The target was a VOC family protein from Actinomycetes, possibly a single domain of it: MIGCLYTVVIDCPVPGELAGFYEKLLSLSRQEDAGDFIVLQNAAGTPVVAFQRVENFRAPRWTDSARPPQMHIDVMVADLNVAEEQVLALGATLLDGSDKPIGYRVYEDPVGHPFCLITPEEA

The starting binder was a nanobody (VHH): QVQLQESGGGLVQAGGSLRLSCAASGSIRGIFIMGWYRQAPGKQRELVAAIYSNGGTEYANSVKGRFTISRDNAANTVYLQMNSLKPEDTAVYYCNVMAVLPGKRPKAYWGQGTQVTVSS

Modelled complex:
Amino acid sequence: MIGCLYTVVIDCPVPGELAGFYEKLLSLSRQEDAGDFIVLQNAAGTPVVAFQRVENFRAPRWTDSARPPQMHIDVMVADLNVAEEQVLALGATLLDGSDKPIGYRVYEDPVGHPFCLITPEEA
Amino acid sequence: QVQLQESGGGLVQAGGSLRLSCAASGSIRGIFIMGWYRQAPGKQRELVAAIYSNGGTEYANSVKGRFTISRDNAANTVYLQMNSLKPEDTAVYYCNVMAVLPGKRPKAYWGQGTQVTVSS
């Protein structure tokens, strides 16, 4: 064993603001740090995702090959329509919807990082 | 295969209470979301409540404050406590479980439905 996963780090211009979006999206709480590195944890106190301030932040462009996104998170939801209304109200932007039975929709968070809302295929 | 066993429906007077339960069985590796949907005649199926693996909950606006969802992870069972029932709550209630079986992608499984009828 080489190591254990601590967290996944998301670069952003203002950790406190972006962490607030993900607190609501994922039902997480922030640890006590309000500085340049904020960790969000689950109810058990386990780190899930963190936000690191970078001074020259440049958002990825979903449809532009010059700065394509390289990573995104998938967020499983009970209902895509209900969840979409909620994420748009939190400041996400819809980038690409799908009308296929395998339900996913692509969004960017308030600073431009991509994420998907997903529901699994029916059995 | 996943099998869902629903119980707890029936006829109740307005203002009354019912508790629905749904137990999932089979070779289940993990359950991400358990929830309740309902469908009244002539209407689309709507989400009533969902509970996530992290304990987070979600409710339709029409049932907030009256309905409570909970789960027993050891028994793979989800419950819906329905208080202060109204005639508008009359519907078939469906259990929904989003789960993964060994070697499979996640799937959504549906119960057969249980009738809830609220008389005025």

Residues were numbered sequentially along each chain, without an antibody numbering scheme. The site comprised target strand residue M76, the adjoining loop V77 to D79 and the C-terminal tail T119 to A123, along with helical V82 and Q86 and loop residue S27. The nanobody met it with both CDR and framework residues. All structures and effects on binding came from evaluating computer models, and none was measured. Each mutant was compared with the best design so far, called the reference, which was initially the starting binder.

## Mutant 1

The edits were Y52->K in CDR2 and P106->A in CDR3. Y52 had rested on target V77 and hydrogen-bonded to the backbone of target A78, while P106 had lain against target M76. For this pair, the predicted binding verdict was unfavorable. No reliable bound arrangement emerged. A flexible, charged lysine may have been a poor substitute for the aromatic ring, although the two effects could not be separated.

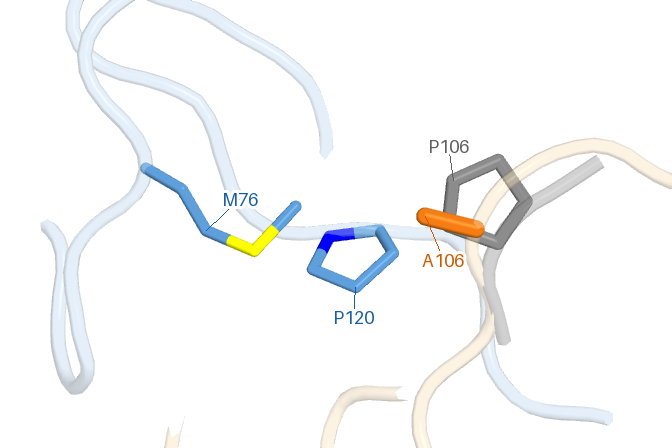
Binder edit P106->A beside target M76 and P120, with the old side chain in gray, the new one in orange and target residues in blue. In every panel, a dashed line is a polar contact in that particular model; the text goes by what most predictions agree on, which may be fewer bonds.

## Mutant 2

K107->N changed a CDR3 lysine that had contacted target E121 and A123 and formed a salt bridge with E121. In terms of predicted binding, the edit made the binder inferior to the reference. The complex could not be modelled with confidence. Asparagine is shorter and neutral, so losing the charge pairing with the acidic tail was a likely cause.

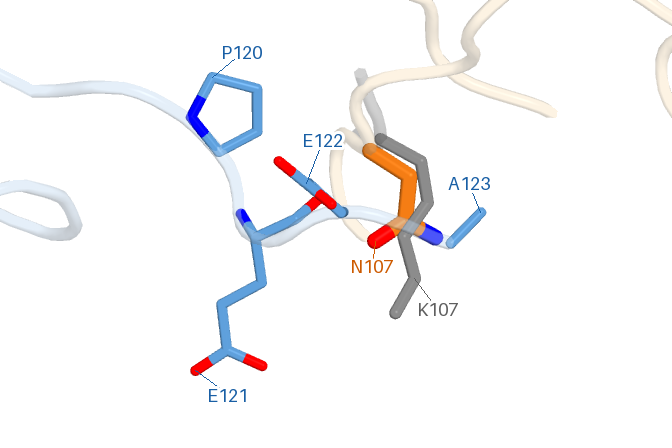
Binder edit K107->N with target residues P120 to A123.

## Mutant 3

This mutant combined F32->I and I33->M in CDR1 with K107->V. F32 had leaned on target M76, I33 had spanned target M76, V77 and A78, and K107 had paired with target E121. Together, the edits were predicted to be detrimental to binding, and the binder's placement became uncertain. Valine could not supply the salt bridge, and the reshaped CDR1 side chains may also have fitted less well around M76.

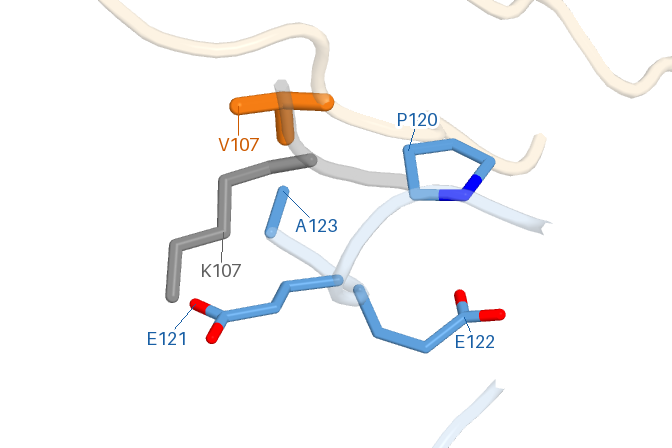
Binder edit K107->V with target residues P120 to A123.

## Mutant 4

I33->L and P106->S altered two binder residues that had touched target M76, with I33 also covering V77 and A78. The computed verdict on binding was unfavorable, and no dependable docking was obtained. Leucine kept the size of isoleucine but moved its branch point, while serine added polarity and backbone freedom. Either could have loosened this nonpolar contact.

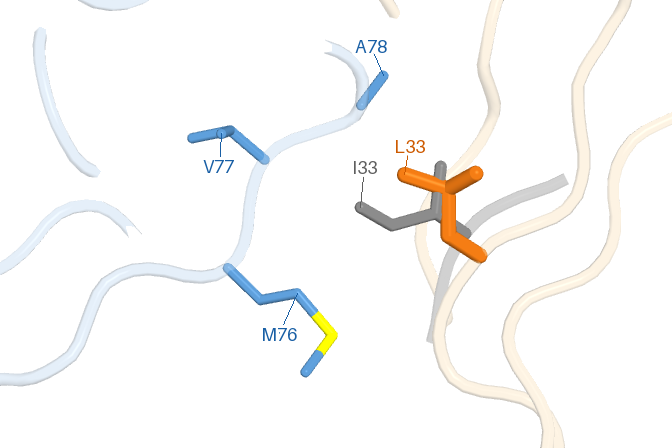
Binder edit I33->L with target M76, V77 and A78.

## Mutant 5

A108->E replaced a CDR3 alanine whose backbone had hydrogen-bonded to the backbones of target E121 and A123. For binding the target, the edit was expected to leave the binder inferior to the reference. The model did not settle on a trustworthy complex. Glutamate retained the same backbone groups, so its side chain was the probable problem, adding bulk and negative charge beside target E121 and E122.

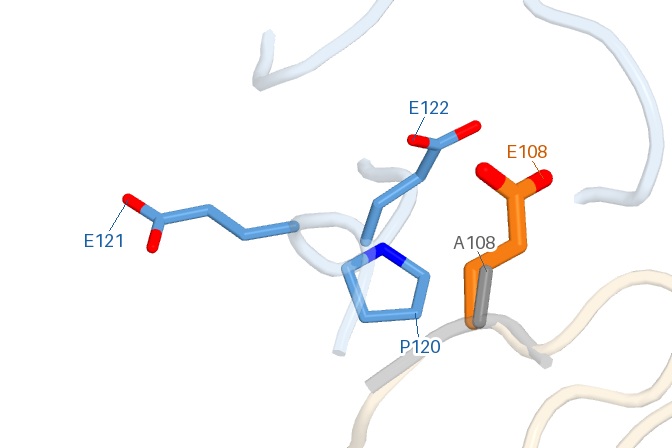
Binder edit A108->E with target P120, E121 and E122.

## Mutant 6

I33->V removed a single carbon from the binder side chain that had lain across target M76, V77 and A78. Applied to this binder, the edit was predicted to be detrimental to binding. The bound orientation was left in doubt. Because valine is also nonpolar and beta-branched, the result suggested that the full reach of isoleucine mattered here.

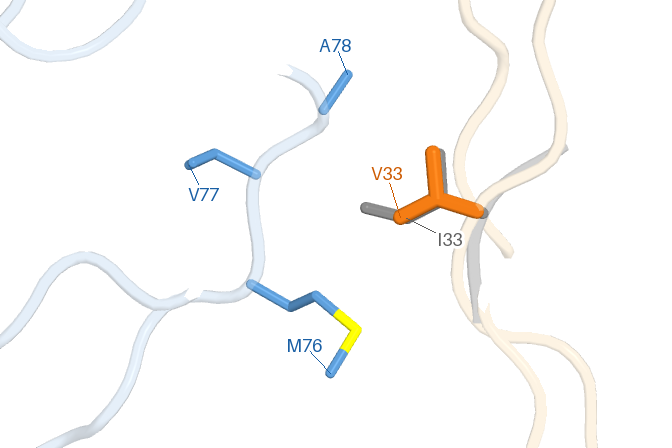
Binder edit I33->V with target M76, V77 and A78.

## Mutant 7

A50->L in CDR2 accompanied Y109->G in CDR3. A50 had only grazed target A78, whereas Y109 had rested against the terminal target residue A123. The predicted binding verdict was strongly unfavorable, with no credible bound geometry. Leucine may have crowded A78, and glycine both removed a ring and made the backbone more flexible beside the hydrogen bonds of binder A108. Their shares of the loss were unresolved.

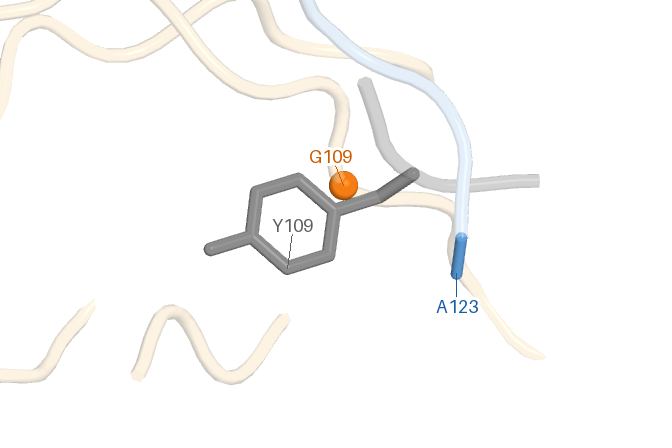
Binder edit Y109->G with target A123.

## Mutant 8

F32->Y and P106->A changed a CDR1 residue and a CDR3 residue that had both pressed against target M76. In terms of predicted binding, the pair made the binder superior to the reference, and both edits were carried forward. Y32 kept the contact with M76, while A106 only brushed target M76 and P120. Tyrosine preserved the ring and added a hydroxyl, and alanine may have let CDR3 relax, but the contacts did not account for the gain or assign it to either edit.

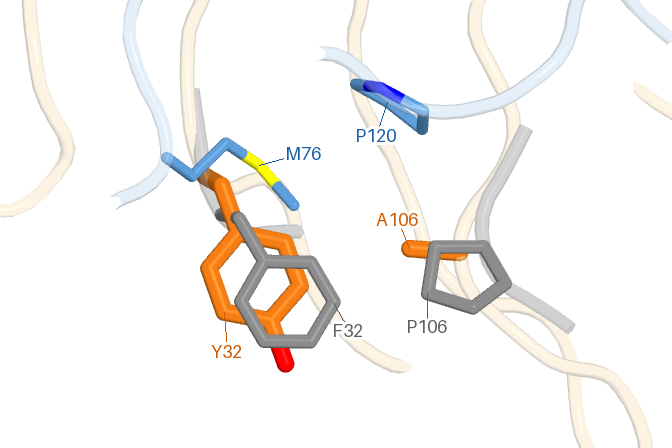
Binder edits P106->A and F32->Y with target M76 and P120.

## Mutant 9

The new reference received Y32->E, I33->T and A106->I. Y32 had contacted target M76, I33 had covered M76 through A78, and A106 had lightly touched M76 and P120. This combination was predicted to be highly detrimental to binding. No convincing complex was found. Placing charged and polar groups against a nonpolar patch was a plausible cause, and the bulkier I106 may have contributed.

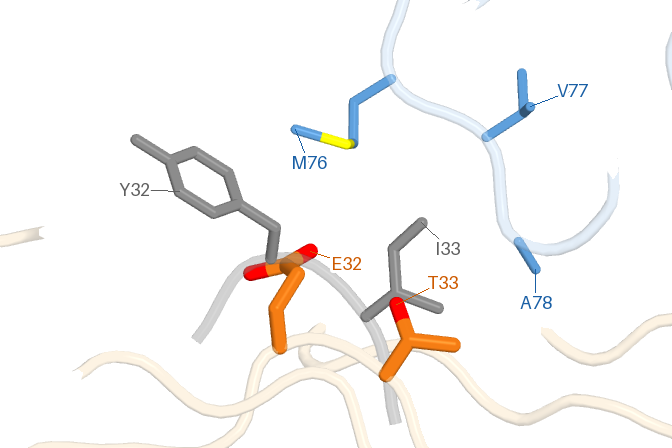
Binder edits I33->T and Y32->E with target M76, V77 and A78.

## Mutant 10

Y52->L and E58->Q in CDR2 were combined with A106->E. Y52 had contacted target V77 and hydrogen-bonded to the A78 backbone. E58 had skimmed target A78, V82 and Q86, and A106 had skimmed M76 and P120. The modelled binding verdict was unfavorable.

L52 held no consistent contact. Q58 hydrogen-bonded to target Q86, E106 lay against target M76 and P120, and the unedited binder N54 gained a hydrogen bond to the backbone of target L26. These additions were apparently outweighed, perhaps by the missing ring at 52 or by the new negative charge near the acidic tail.

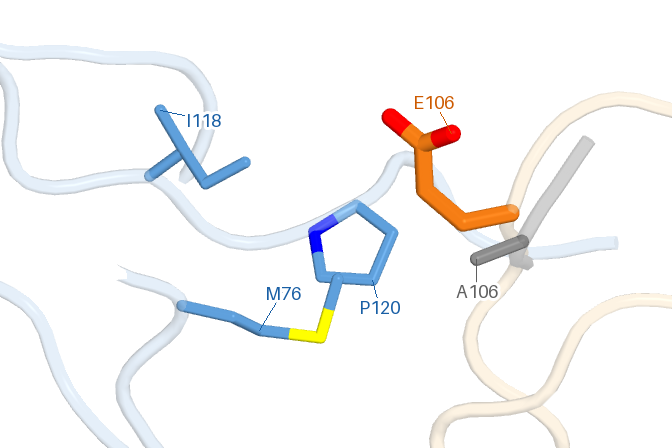
Binder edit A106->E with target M76, I118 and P120.

## Mutant 11

Y52->K and Y109->W replaced two binder tyrosines, the first of which had engaged target V77 and A78 and the second target A123. The edits were expected to make binding far inferior to that of the reference. The binder could not be placed reliably. Lysine at 52 had now appeared in two losing mutants, consistent with a preference for a ring, although tryptophan may also have been too large beside the tail.

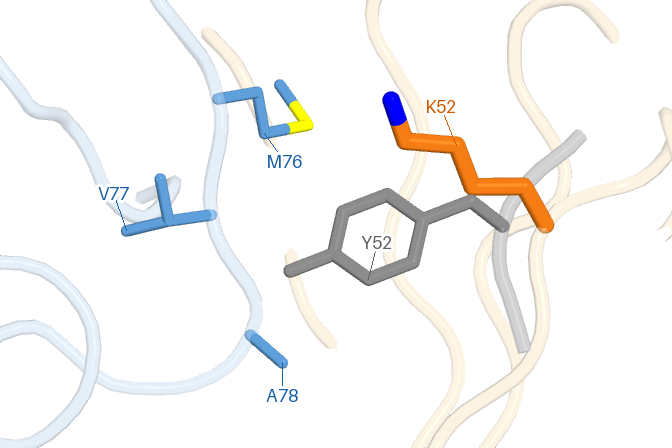
Binder edit Y52->K with target M76, V77 and A78, the mutant being superimposed on the earlier design's pose.

## Mutant 12

A108->H revisited the binder alanine that had paired, backbone to backbone, with target E121 and A123. On its own, this edit was predicted to be severely detrimental to binding, and it gave no well-defined complex. Histidine lacks the negative charge of glutamate, so size was the simplest explanation for both results at 108. A larger side chain probably kept the backbones from approaching closely.

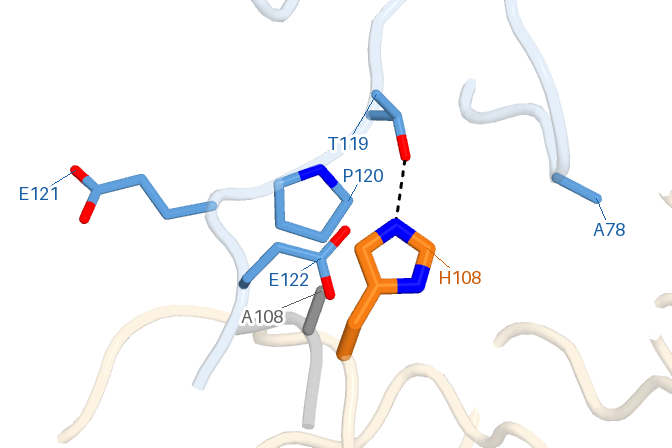
Binder edit A108->H with target A78 and T119 to E122.

## Mutant 13

E58->Q was made alone, at a CDR2 position that had only marginal contact with target A78, V82 and Q86. The predicted binding verdict was favorable, and this mutant became the reference. Q58 touched the same residues just as lightly, without the hydrogen bond seen in mutant 10, so the contacts did not explain the gain. Removing a negative charge may have eased repulsion from an acidic target surface. The result also suggested that the other edits had caused the loss in mutant 10.

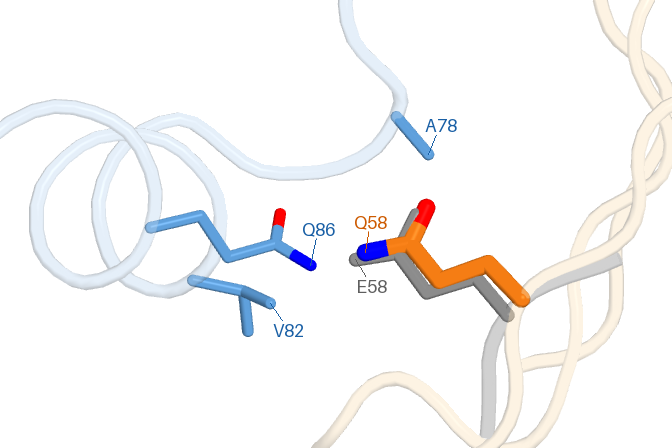
Binder edit E58->Q with target A78, V82 and Q86.

## Mutant 14

Y52->F and S53->A in CDR2 were joined by V100->N in CDR3. Y52 had hydrogen-bonded to the backbone of target A78, while S53 and V100 had made no lasting target contact. In terms of computed binding, the edits made the binder superior to the reference, and all three were retained.

F52 lost the hydrogen bond and just reached target M76, and A53 and N100 still had no persistent contact. The hydroxyl was therefore dispensable in this combination, and the ring, absent from the lysine and leucine mutants, may have mattered more. The source of the gain remained unclear.

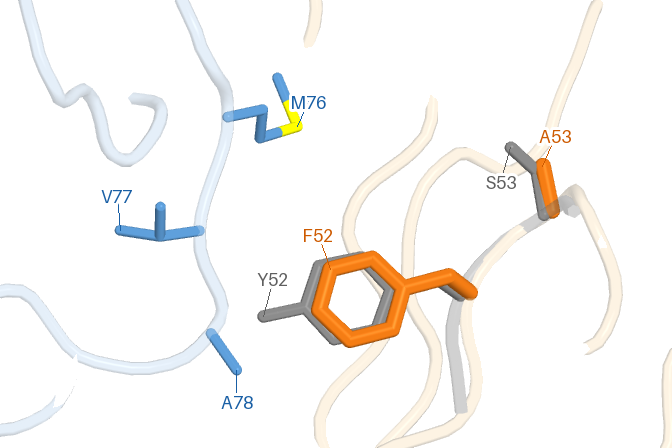
Binder edits Y52->F and S53->A with target M76, V77 and A78.

## Mutant 15

Y32->A in CDR1 was combined with R105->N and Y109->H in CDR3. Y32 had rested on target M76 and Y109 on target A123, whereas R105 had no stable contact. Applied together, the edits were predicted to be very detrimental to binding. A32 scarcely reached M76, H109 still lay against A123, and N105 formed no regular contact. The reduced cover of M76 was the most visible explanation, although removing a positive charge near an acidic target could also have counted.

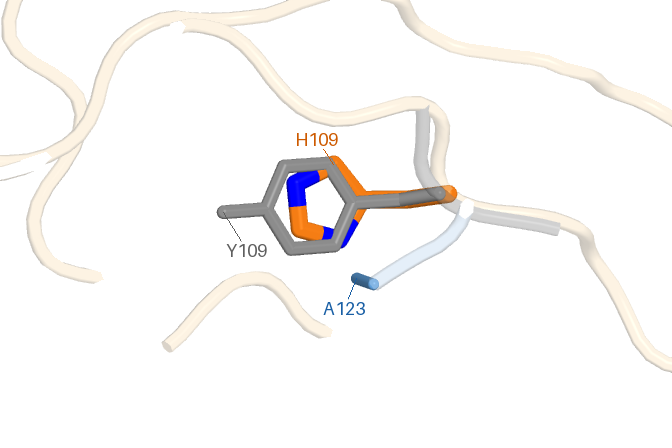
Binder edit Y109->H with target A123.

## Final design and target preferences

Mutant 14 was the best design overall, carrying F32->Y, Y52->F, S53->A, E58->Q, V100->N and P106->A. Its interface was modelled with confidence, and its predicted binding was far better than that of the starting binder.

The final sequence was: QVQLQESGGGLVQAGGSLRLSCAASGSIRGIYIMGWYRQAPGKQRELVAAIFANGGTQYANSVKGRFTISRDNAANTVYLQMNSLKPEDTAVYYCNVMANLPGKRAKAYWGQGTQVTVSS

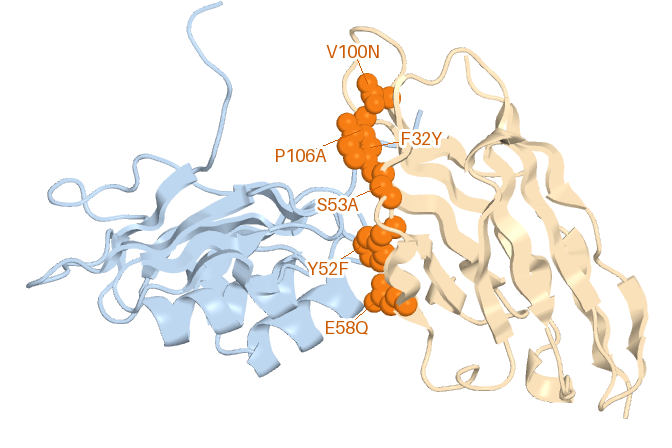
The whole final complex, with the target in pale blue, the binder in pale orange and side chains that differed from the start as orange spheres.

The predictions favored nonpolar cover over target M76 to A78 and P120, supplied by an aromatic residue at binder position 32, isoleucine at 33, M98 and a small A106. Framework Y37 hydrogen-bonded to the A78 backbone, and framework L47 lay against A78 and D79. Nearby, the favored choices were a ring at binder position 52, not necessarily with a hydroxyl, and neutral glutamine over glutamate at 58.

Along the target's acidic tail, the predictions favored K107 for its salt bridge with E121, and alanine at 108 for close backbone pairing with E121 and A123. Binder Y109 rested on A123, and framework W110 contacted and hydrogen-bonded to E122. Binder Y37, L47, M98 and W110 were never varied.

The clearest things to avoid, each predicted from a single edit, were shortening I33, giving up the charge of K107 and enlarging A108. Nonaromatic residues at 32 or 52, replacements for Y109 and larger residues at 50 or 106 also appeared only in mutants predicted to bind worse, but always alongside other edits.